User: What surface does this minibinder cover on its target, an HD domain-containing protein?

Target: MNIQSLTKFTAAIELASAAHQSQVRKGNGMPYISHPYMVGILLMDAGCHEDVVIAGILHDVIEDTSCTEKDIEDKFGKIVLNLVQGSSEPDKSASWEERKKHTISFIEQEATVEVCQIACADKLHNVHSLKQDMKKQGEAVWKHFNRGKDQQRWYYYSLVEALRKKVSGFSLYVQLEKEVAEVFESQRT

Starting binder: SGLTPAERQKEFMKMLLYAMVVSLIEYVKRARAEAKPGDKPMAKYIRYAKQLIRELLAIALEIDPAFGQALTALVEAEIPPGKEDQ

Predicted starting complex, target first:
């Protein structure tokens, strides 16, 4: 066991826990921290570099909380900061559609493989959670989101297509593609 | 070190699981200390945190039974059953 790795993982968990402590997930109301923890576990289990795992745990802290870029760089260095930045939307005041189109374009044209790995884990956990929530709530689950089912379908399929070009052989991508199809095609029955 | 890549990944996963469980233990302790009688939202959050702990313990037990048992014992010592279970 590498003591520096233990220190960094502990610091990432502590930061994410503090930053997200009052936040809940839209679909099921569970404490939000379950999402960063599961993203970290998925990335670790997939064999990703420890910087990718740490950035995955932290991927929403700048976007969703008062945590700053300086907070992340001081504790984790520039590589982790760059990965978190690549996982964040740059203009929160833009419309949902503009933000998602920007994300799709960034993945297609600029994102590193490592940023794409984080995106796979992030969206896999979200779509898996959505699948479970639909079993309990049916179509009512969509009322928890700013946009309805059709817009979410467009976004998830656009992401799957954009990610395919960068990480088609990555295990979490393969799982993501499968789960997205199950969520958005299973409602026919 | 003399660990294979697979053994190193397993040790890193154990480190990550330990940090996550400790953080959730601290959350439950703080939430219990702040909860007032009849605080249904707080009781719900404590139960969800305990559910996540159980899921993390299951992963720990699968990858290393001795580690998972030790971590389970830590959880039981630090957060015994509470009023949120009523």
């Amino acid at each position: 066991m590498n003591i520096q790795s233990l220190t960094k993982f502990t610091a990432a968990i502590e930061l994410a826990s503090a930053a997200h402590q009052s936040q809940v997930r839209k679909g099921n109301g569970m404490p939000y921290i379950s999402h960063p923890y599961m993203v970290g576990i998925l990335l670790m289990d997939a064999g990703c570099h420890e910087d990718v795992v740490i950035a995955g745990i932290l991927h929403d802290v700048i976007e969703d909380t008062s945590c700053t870029e300086k907070d992340i760089e001081d504790k984790f260095g520039k590589i982790v900061l760059n990965l978190v930045q690549g996982s964040s939307e740059p203009d929160k005041s833009a419309s949902w559609e503009e933000r998602k189109k920007h994300t799709i374009s960034f993945i297609e044209q600029e994102a590193t493989v490592e940023v794409c790995q984080i995106a796979c884990a992030d969206k896999l956990h979200n779509v898996h959670s959505l699948k479970q929530d639909m079993k309990k709530q049916g179509e009512a689950v969509w009322k928890h989101f700013n946009r309805g089912k059709d817009q979410q379908r467009w976004y998830y399929y656009s992401l799957v297509e954009a990610l395919r070009k960068k990480v088609s052989g990555f295990s979490l991508y393969v799982q993501l593609e499968k789960e997205v199809a199950e969520v958005f095609e299973s409602q026919r029955t | 070190s003399g660990l294979t890549p697979a053994e190193r990944q397993k040790e890193f996963m154990k480190m990550l699981l330990y940090a996550m469980v400790v953080s959730l233990i601290e959350y439950v302790k703080r939430a219990r200390a702040e909860a007032k009688p009849g605080d249904k939202p707080m009781a719900k959050y404590i139960r969800y945190a305990k559910q996540l702990i159980r899921e993390l313990l299951a992963i720990a037990l699968e990858i290393d039974p001795a580690f998972g048992q030790a971590l389970t014992a830590l959880v039981e010592a630090e957060i015994p059953p509470g009023k949120e279970d009523q």

Model: Two binder helices cover a largely helical, hydrophobic face. Helix 1 lies across the target's Phe9, Ile13, Tyr37, Ile41 and Met44, while helix 2 reaches Ser34 and the loop around Pro31. The structures are modeled and every statement about binding is a prediction drawn from them, not a measurement.

User: Call the best design so far the template. What does the binder mutation Met13Glu do to it?

Model: Met13, in helix 1, rests against the target's Ile41, Met44 and Asp45. Glutamate is expected to reduce affinity sharply. No reliable binding mode emerges, plausibly because a negative charge suits neither the hydrophobic neighbors nor Asp45.

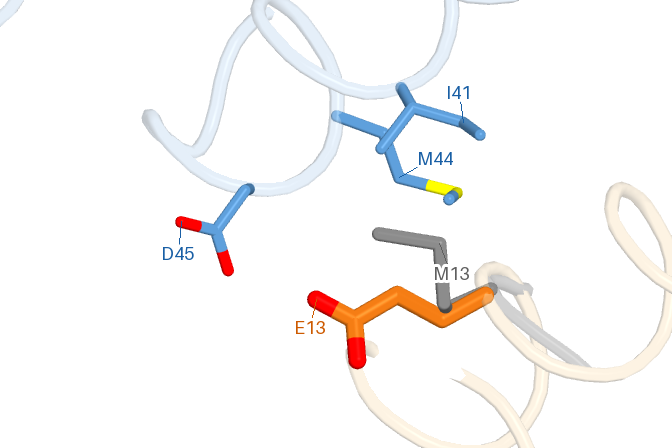
Met13Glu near target Ile41, Met44 and Asp45, with the old side chain gray, the new one orange and target residues blue. In every panel, a dashed line is a polar contact in that particular model; the text counts only contacts that most of the models share.

User: What about Leu52Tyr?

Model: Leu52, in helix 2, touches target Ser34. This variant is a poorer predicted binder. Its placement is uncertain, so contacts cannot say why.

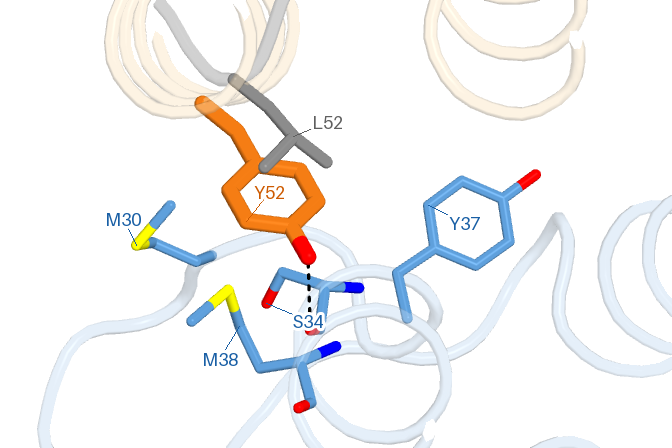
Leu52Tyr beside target Met30, Ser34, Tyr37 and Met38.

User: And Tyr48Gly?

Model: Tyr48, in helix 2, lies against the target loop at Gly29, Met30 and Pro31. Glycine is expected to enhance affinity greatly, and this variant becomes the template. Gly48 only grazes Met30 and Pro31, while binder Tyr45 gains contact with Pro31. Removing bulk probably lets the helix settle against the loop.

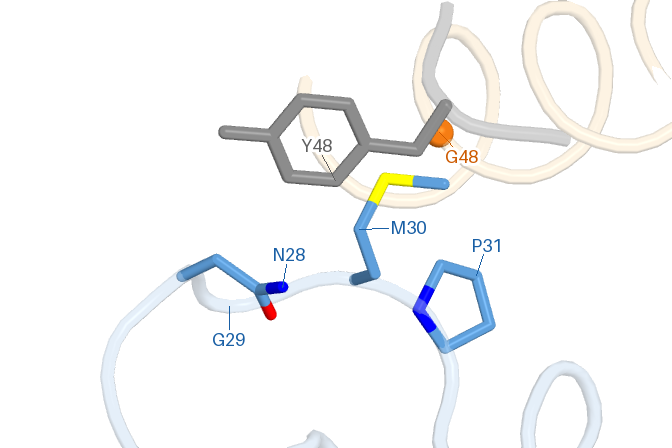
Tyr48Gly by target Asn28, Gly29, Met30 and Pro31.

User: How does Leu16Trp fare?

Model: Leu16, in helix 1, sits among target Phe9, Ile13, Ile41 and Met44. Tryptophan makes a much poorer predicted binder. It loses Ile41 and reaches Val53, Ile54 and Ile57, perhaps pushing deeper than the pocket comfortably allows.

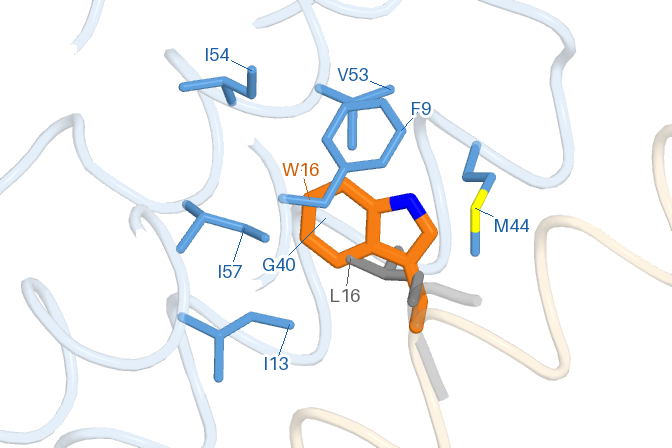
Leu16Trp among target Phe9, Ile13, Met44, Val53, Ile54 and Ile57.

User: What if Met20Tyr and Tyr45Val come together?

Model: Met20, in helix 1, contacts target Ile13, Tyr37 and Ile41; Tyr45, in helix 2, contacts Val24 and Pro31. The pair is expected to reduce affinity substantially. Tyr20 leaves Ile13 and hydrogen-bonds to the target's Ser34 backbone, while Val45 merely brushes Asn28. The binder shifts, and its Ser23 loses a hydrogen bond to Tyr37. Either mutation could be responsible.

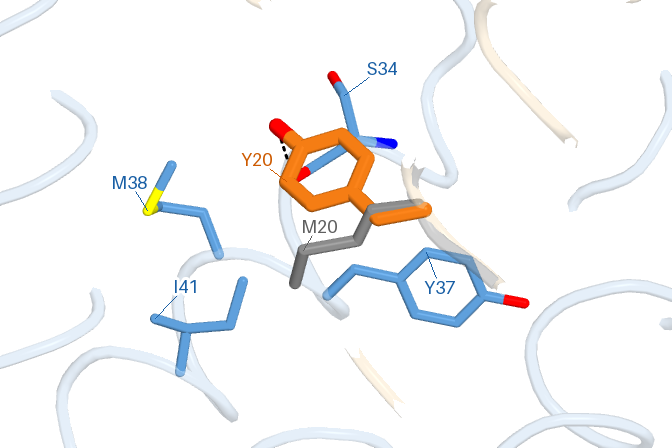
Met20Tyr near target Ser34, Tyr37, Met38 and Ile41, with the old binder overlaid on the new pose.

User: What happens with Leu17Phe?

Model: Leu17, in helix 1, only skims target Ile41 in the template. The result is a poorer predicted binder. Phenylalanine engages Ile41, but binder Met13 and Ile59 lose it, and Leu16 loses target Phe9. The ring seems to displace its neighbors.

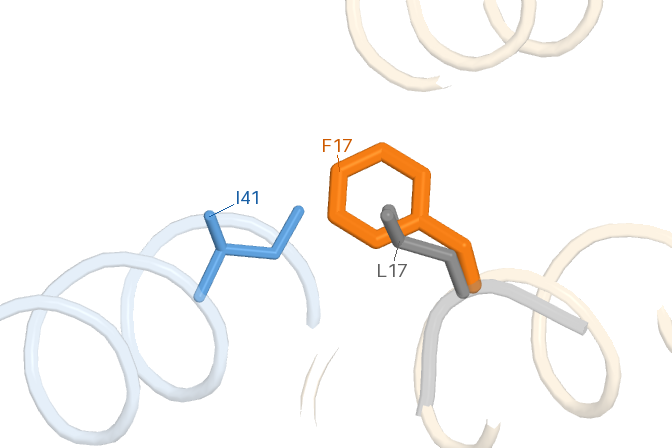
Leu17Phe next to target Ile41.

User: And Met15Leu?

Model: Met15, in helix 1, meets target Met1 and Leu6. Predicted affinity is about the same, so the template stays. Leucine keeps Leu6, and binder Phe12 picks up Met1, possibly compensating.

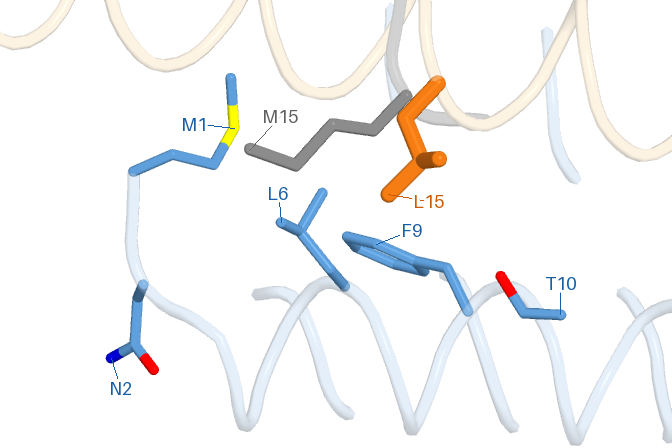
Met15Leu near target Met1, Leu6, Phe9 and Thr10.

User: How about Phe12Leu with Leu52Tyr?

Model: Phe12, in helix 1, touches target Ser5, Phe9 and Met44, and Leu52 touches Ser34. Together the mutations give a far poorer predicted binder. Leu12 meets Leu6, Phe9 and Met44, and Tyr52 meets Met30 and Met38. The binder moves, and its Ser23 and Leu24 lose target Tyr37. Tyr52 may contribute, given its earlier result alone.

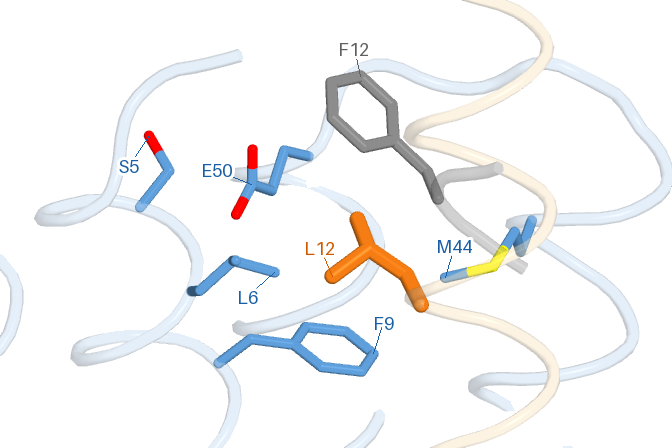
Phe12Leu among target Ser5, Leu6, Phe9, Met44 and Glu50.

User: What does Leu16Asp do?

Model: Leu16 occupies the pocket lined by target Phe9, Ile13, Ile41 and Met44. Aspartate is expected to reduce affinity severely. The binder has no dependable placement, probably because burying a charge among hydrophobic side chains is costly.

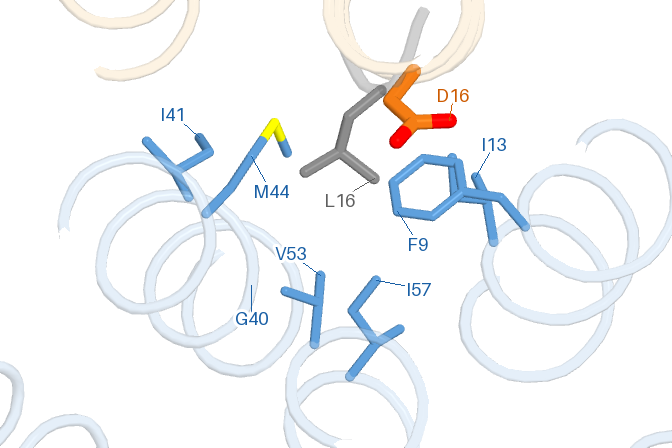
Leu16Asp among target Phe9, Ile13, Ile41 and Met44.

User: And Tyr27Gln?

Model: Tyr27, in helix 1, makes no consistent contact with the target. Glutamine gives a better predicted binder and joins Gly48 in the template. It hydrogen-bonds to target Ser17, which its flexible amide may reach more easily than a rigid ring can.

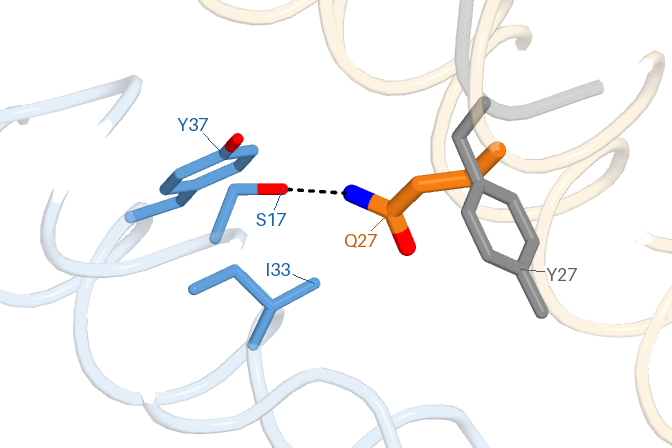
Tyr27Gln near target Ser17, Ile33 and Tyr37.

User: What about Gln27Tyr plus Gly48Ile?

Model: Gln27 bonds to target Ser17, and Gly48 lightly touches Met30 and Pro31. This combination is expected to reduce affinity markedly. No trustworthy arrangement emerges. It undoes the favorable glutamine, and a branched side chain may also crowd the loop.

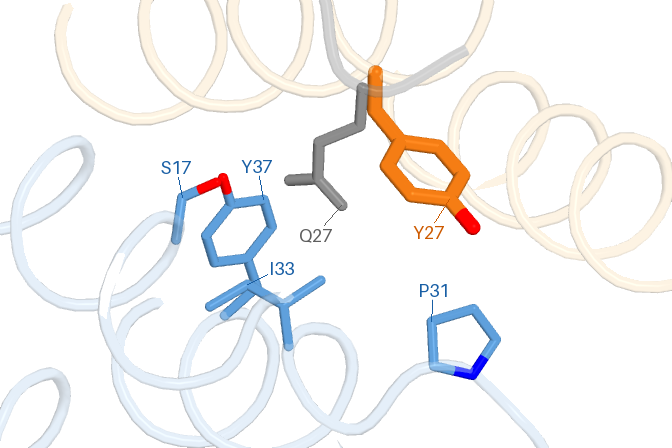
Gln27Tyr near target Ser17, Pro31, Ile33 and Tyr37.

User: How does Ile63Val compare?

Model: Ile63, in helix 2, has no lasting target contact. Expected affinity is essentially unchanged, and the template stays. Valine makes no steady contact either, which likely explains the indifference.

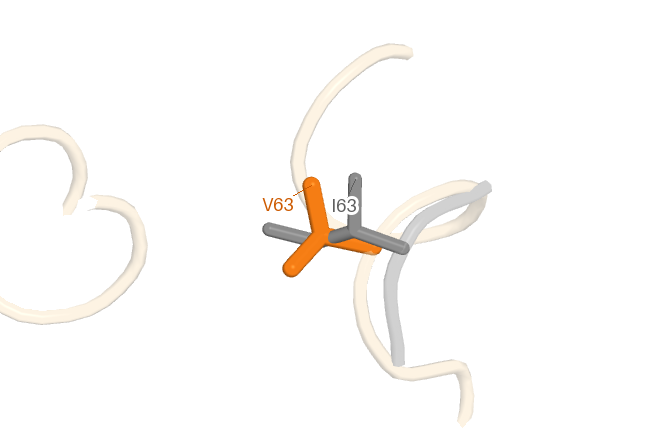
Ile63Val, with no target residue close enough to draw.

User: And Gly48Trp?

Model: Gly48 just brushes target Met30 and Pro31. With tryptophan, the variant is a much poorer predicted binder. The ring lies against both, while binder Gln51 loses Met30. As with tyrosine, bulk here seems to hinder seating despite adding contact.

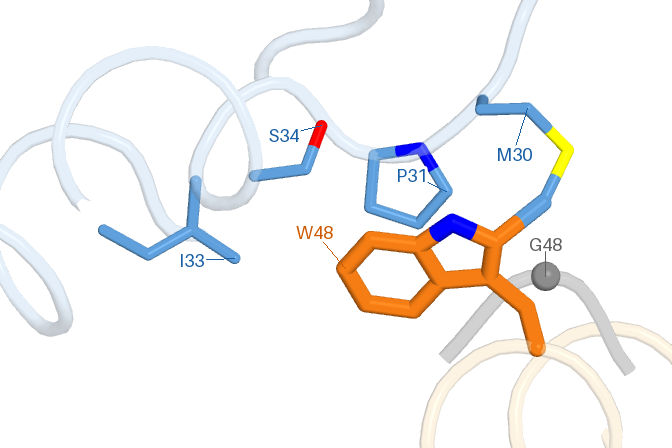
Gly48Trp beside target Met30, Pro31, Ile33 and Ser34.

User: What does Phe12Pro do?

Model: Phe12 lies against target Ser5, Phe9 and Met44. Predicted affinity hardly moves, and the template keeps phenylalanine. Proline touches Met1 and Met44, while binder Gln9 loses its hydrogen bonds to the backbone of Met44 and Asp45. The contacts do not explain this tolerance, and proline often disrupts helices.

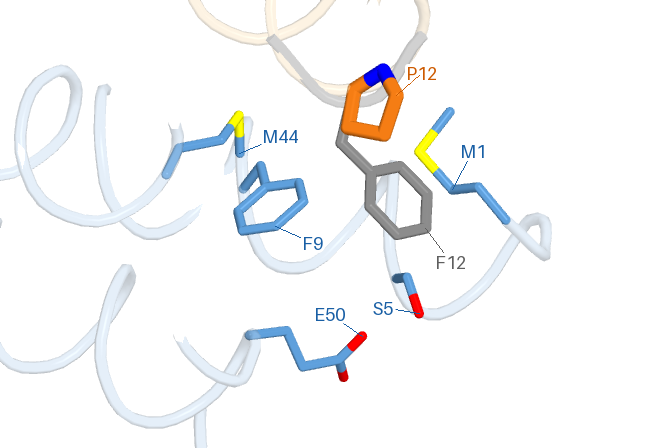
Phe12Pro near target Met1, Ser5, Phe9 and Met44.

User: How about Glu11Leu with Met13Tyr?

Model: In helix 1, Glu11 grazes target Met1, and Met13 contacts Ile41, Met44 and Asp45. This is a comparable predicted binder, and neither mutation is kept. Leu11 has no stable contact. Tyr13 loses Ile41 but retains Met44 and hydrogen-bonds to Asp45, while binder Leu56 picks up Ile41 and Gln9 loses its bond to Asp45. Gains and losses may cancel.

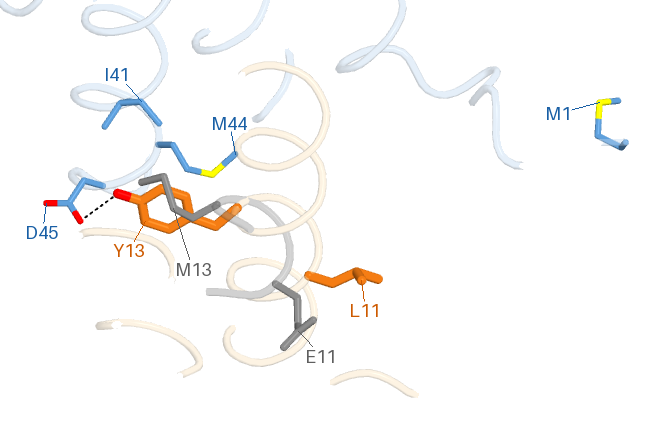
Met13Tyr and Glu11Leu near target Met1, Ile41, Met44 and Asp45.

User: And Leu16Ser with Leu24Tyr?

Model: In this template Leu16 touches target Phe9, Ile13 and Met44, while Leu24, further along helix 1, touches Tyr37. The pair is expected to reduce affinity greatly. No convincing complex forms in the model. Small, polar serine probably leaves the pocket unfilled, though Tyr24 could also contribute.

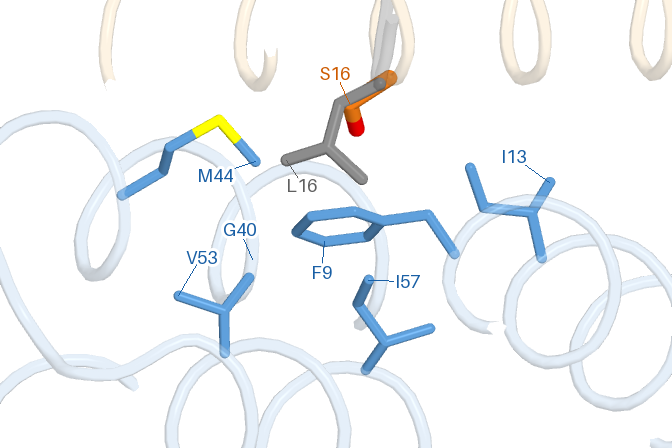
Leu16Ser among target Phe9, Ile13, Met44 and Val53.

User: What about Ala49Leu with Leu52Phe?

Model: In helix 2, Ala49 scarcely reaches target Pro31, and Leu52 contacts Ser34. These mutations are expected to enhance affinity, and both enter the template. Leu49 rests on Pro31, and Phe52 spans Ser34, Tyr37 and Met38. Binder Tyr45 gains a hydrogen bond to the target's Ser22 backbone, although binder Ser23 loses its bond to Ser17. Broader hydrophobic coverage is the likely reason, but neither mutation can be credited alone.

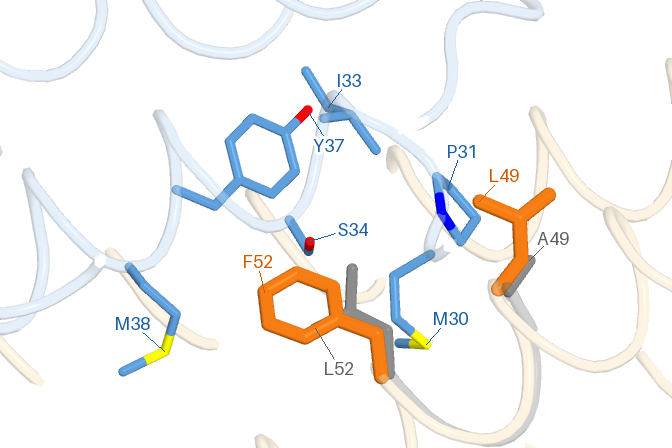
Leu52Phe and Ala49Leu near target Pro31, Ser34, Tyr37 and Met38.

User: And Gln51Lys?

Model: Gln51, in helix 2, makes glancing contact with target Met30. Predicted affinity stays about level, so the template stands. Lysine leans more fully on Met30, apparently to little effect.

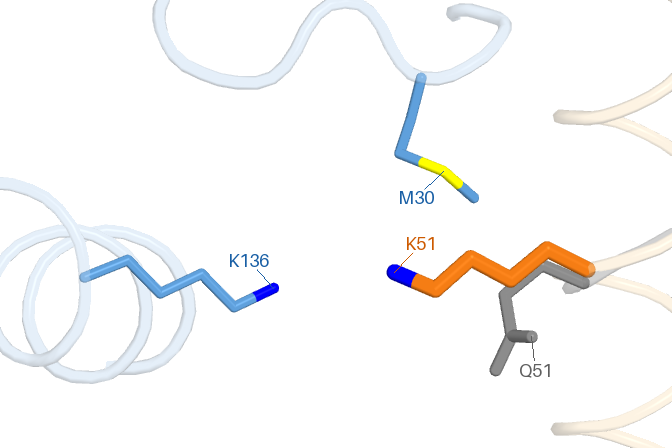
Gln51Lys near target Met30 and Lys136.

User: Which design comes out best overall?

Model: The variant carrying Tyr27Gln, Tyr48Gly, Ala49Leu and Leu52Phe does. It is a far better predicted binder than the start, with a confidently modeled interface.

Its sequence: SGLTPAERQKEFMKMLLYAMVVSLIEQVKRARAEAKPGDKPMAKYIRGLKQFIRELLAIALEIDPAFGQALTALVEAEIPPGKEDQ

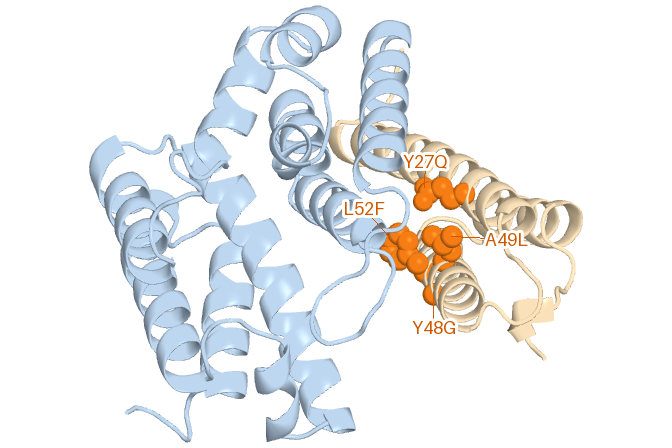
The final complex, with the target pale blue, the binder pale orange and side chains that differ from the start as orange spheres.

User: What does this target want from a binder?

Model: The predictions favor a hydrophobic stripe on helix 1, where Met13, Leu16, Met20 and Leu24 cover target Phe9, Ile13, Tyr37, Ile41 and Met44. At binder position 16, leucine is strongly preferred to bulky tryptophan or charged aspartate. Glutamate at 13 and phenylalanine at 17 are also disfavored, whereas 12, 15, 51 and 63 each tolerate a substitution. Beside the stripe, polar side chains fit: Gln27 hydrogen-bonds to target Ser17, and Ser23 to Tyr37.

On helix 2, the predictions favor glycine at 48, with Tyr45 against the target loop, and Leu49 paired with Phe52 to cover target Pro31, Ser34, Tyr37 and Met38. They argue against tyrosine at 52 and especially against bulk at 48, even when it touches more of the target.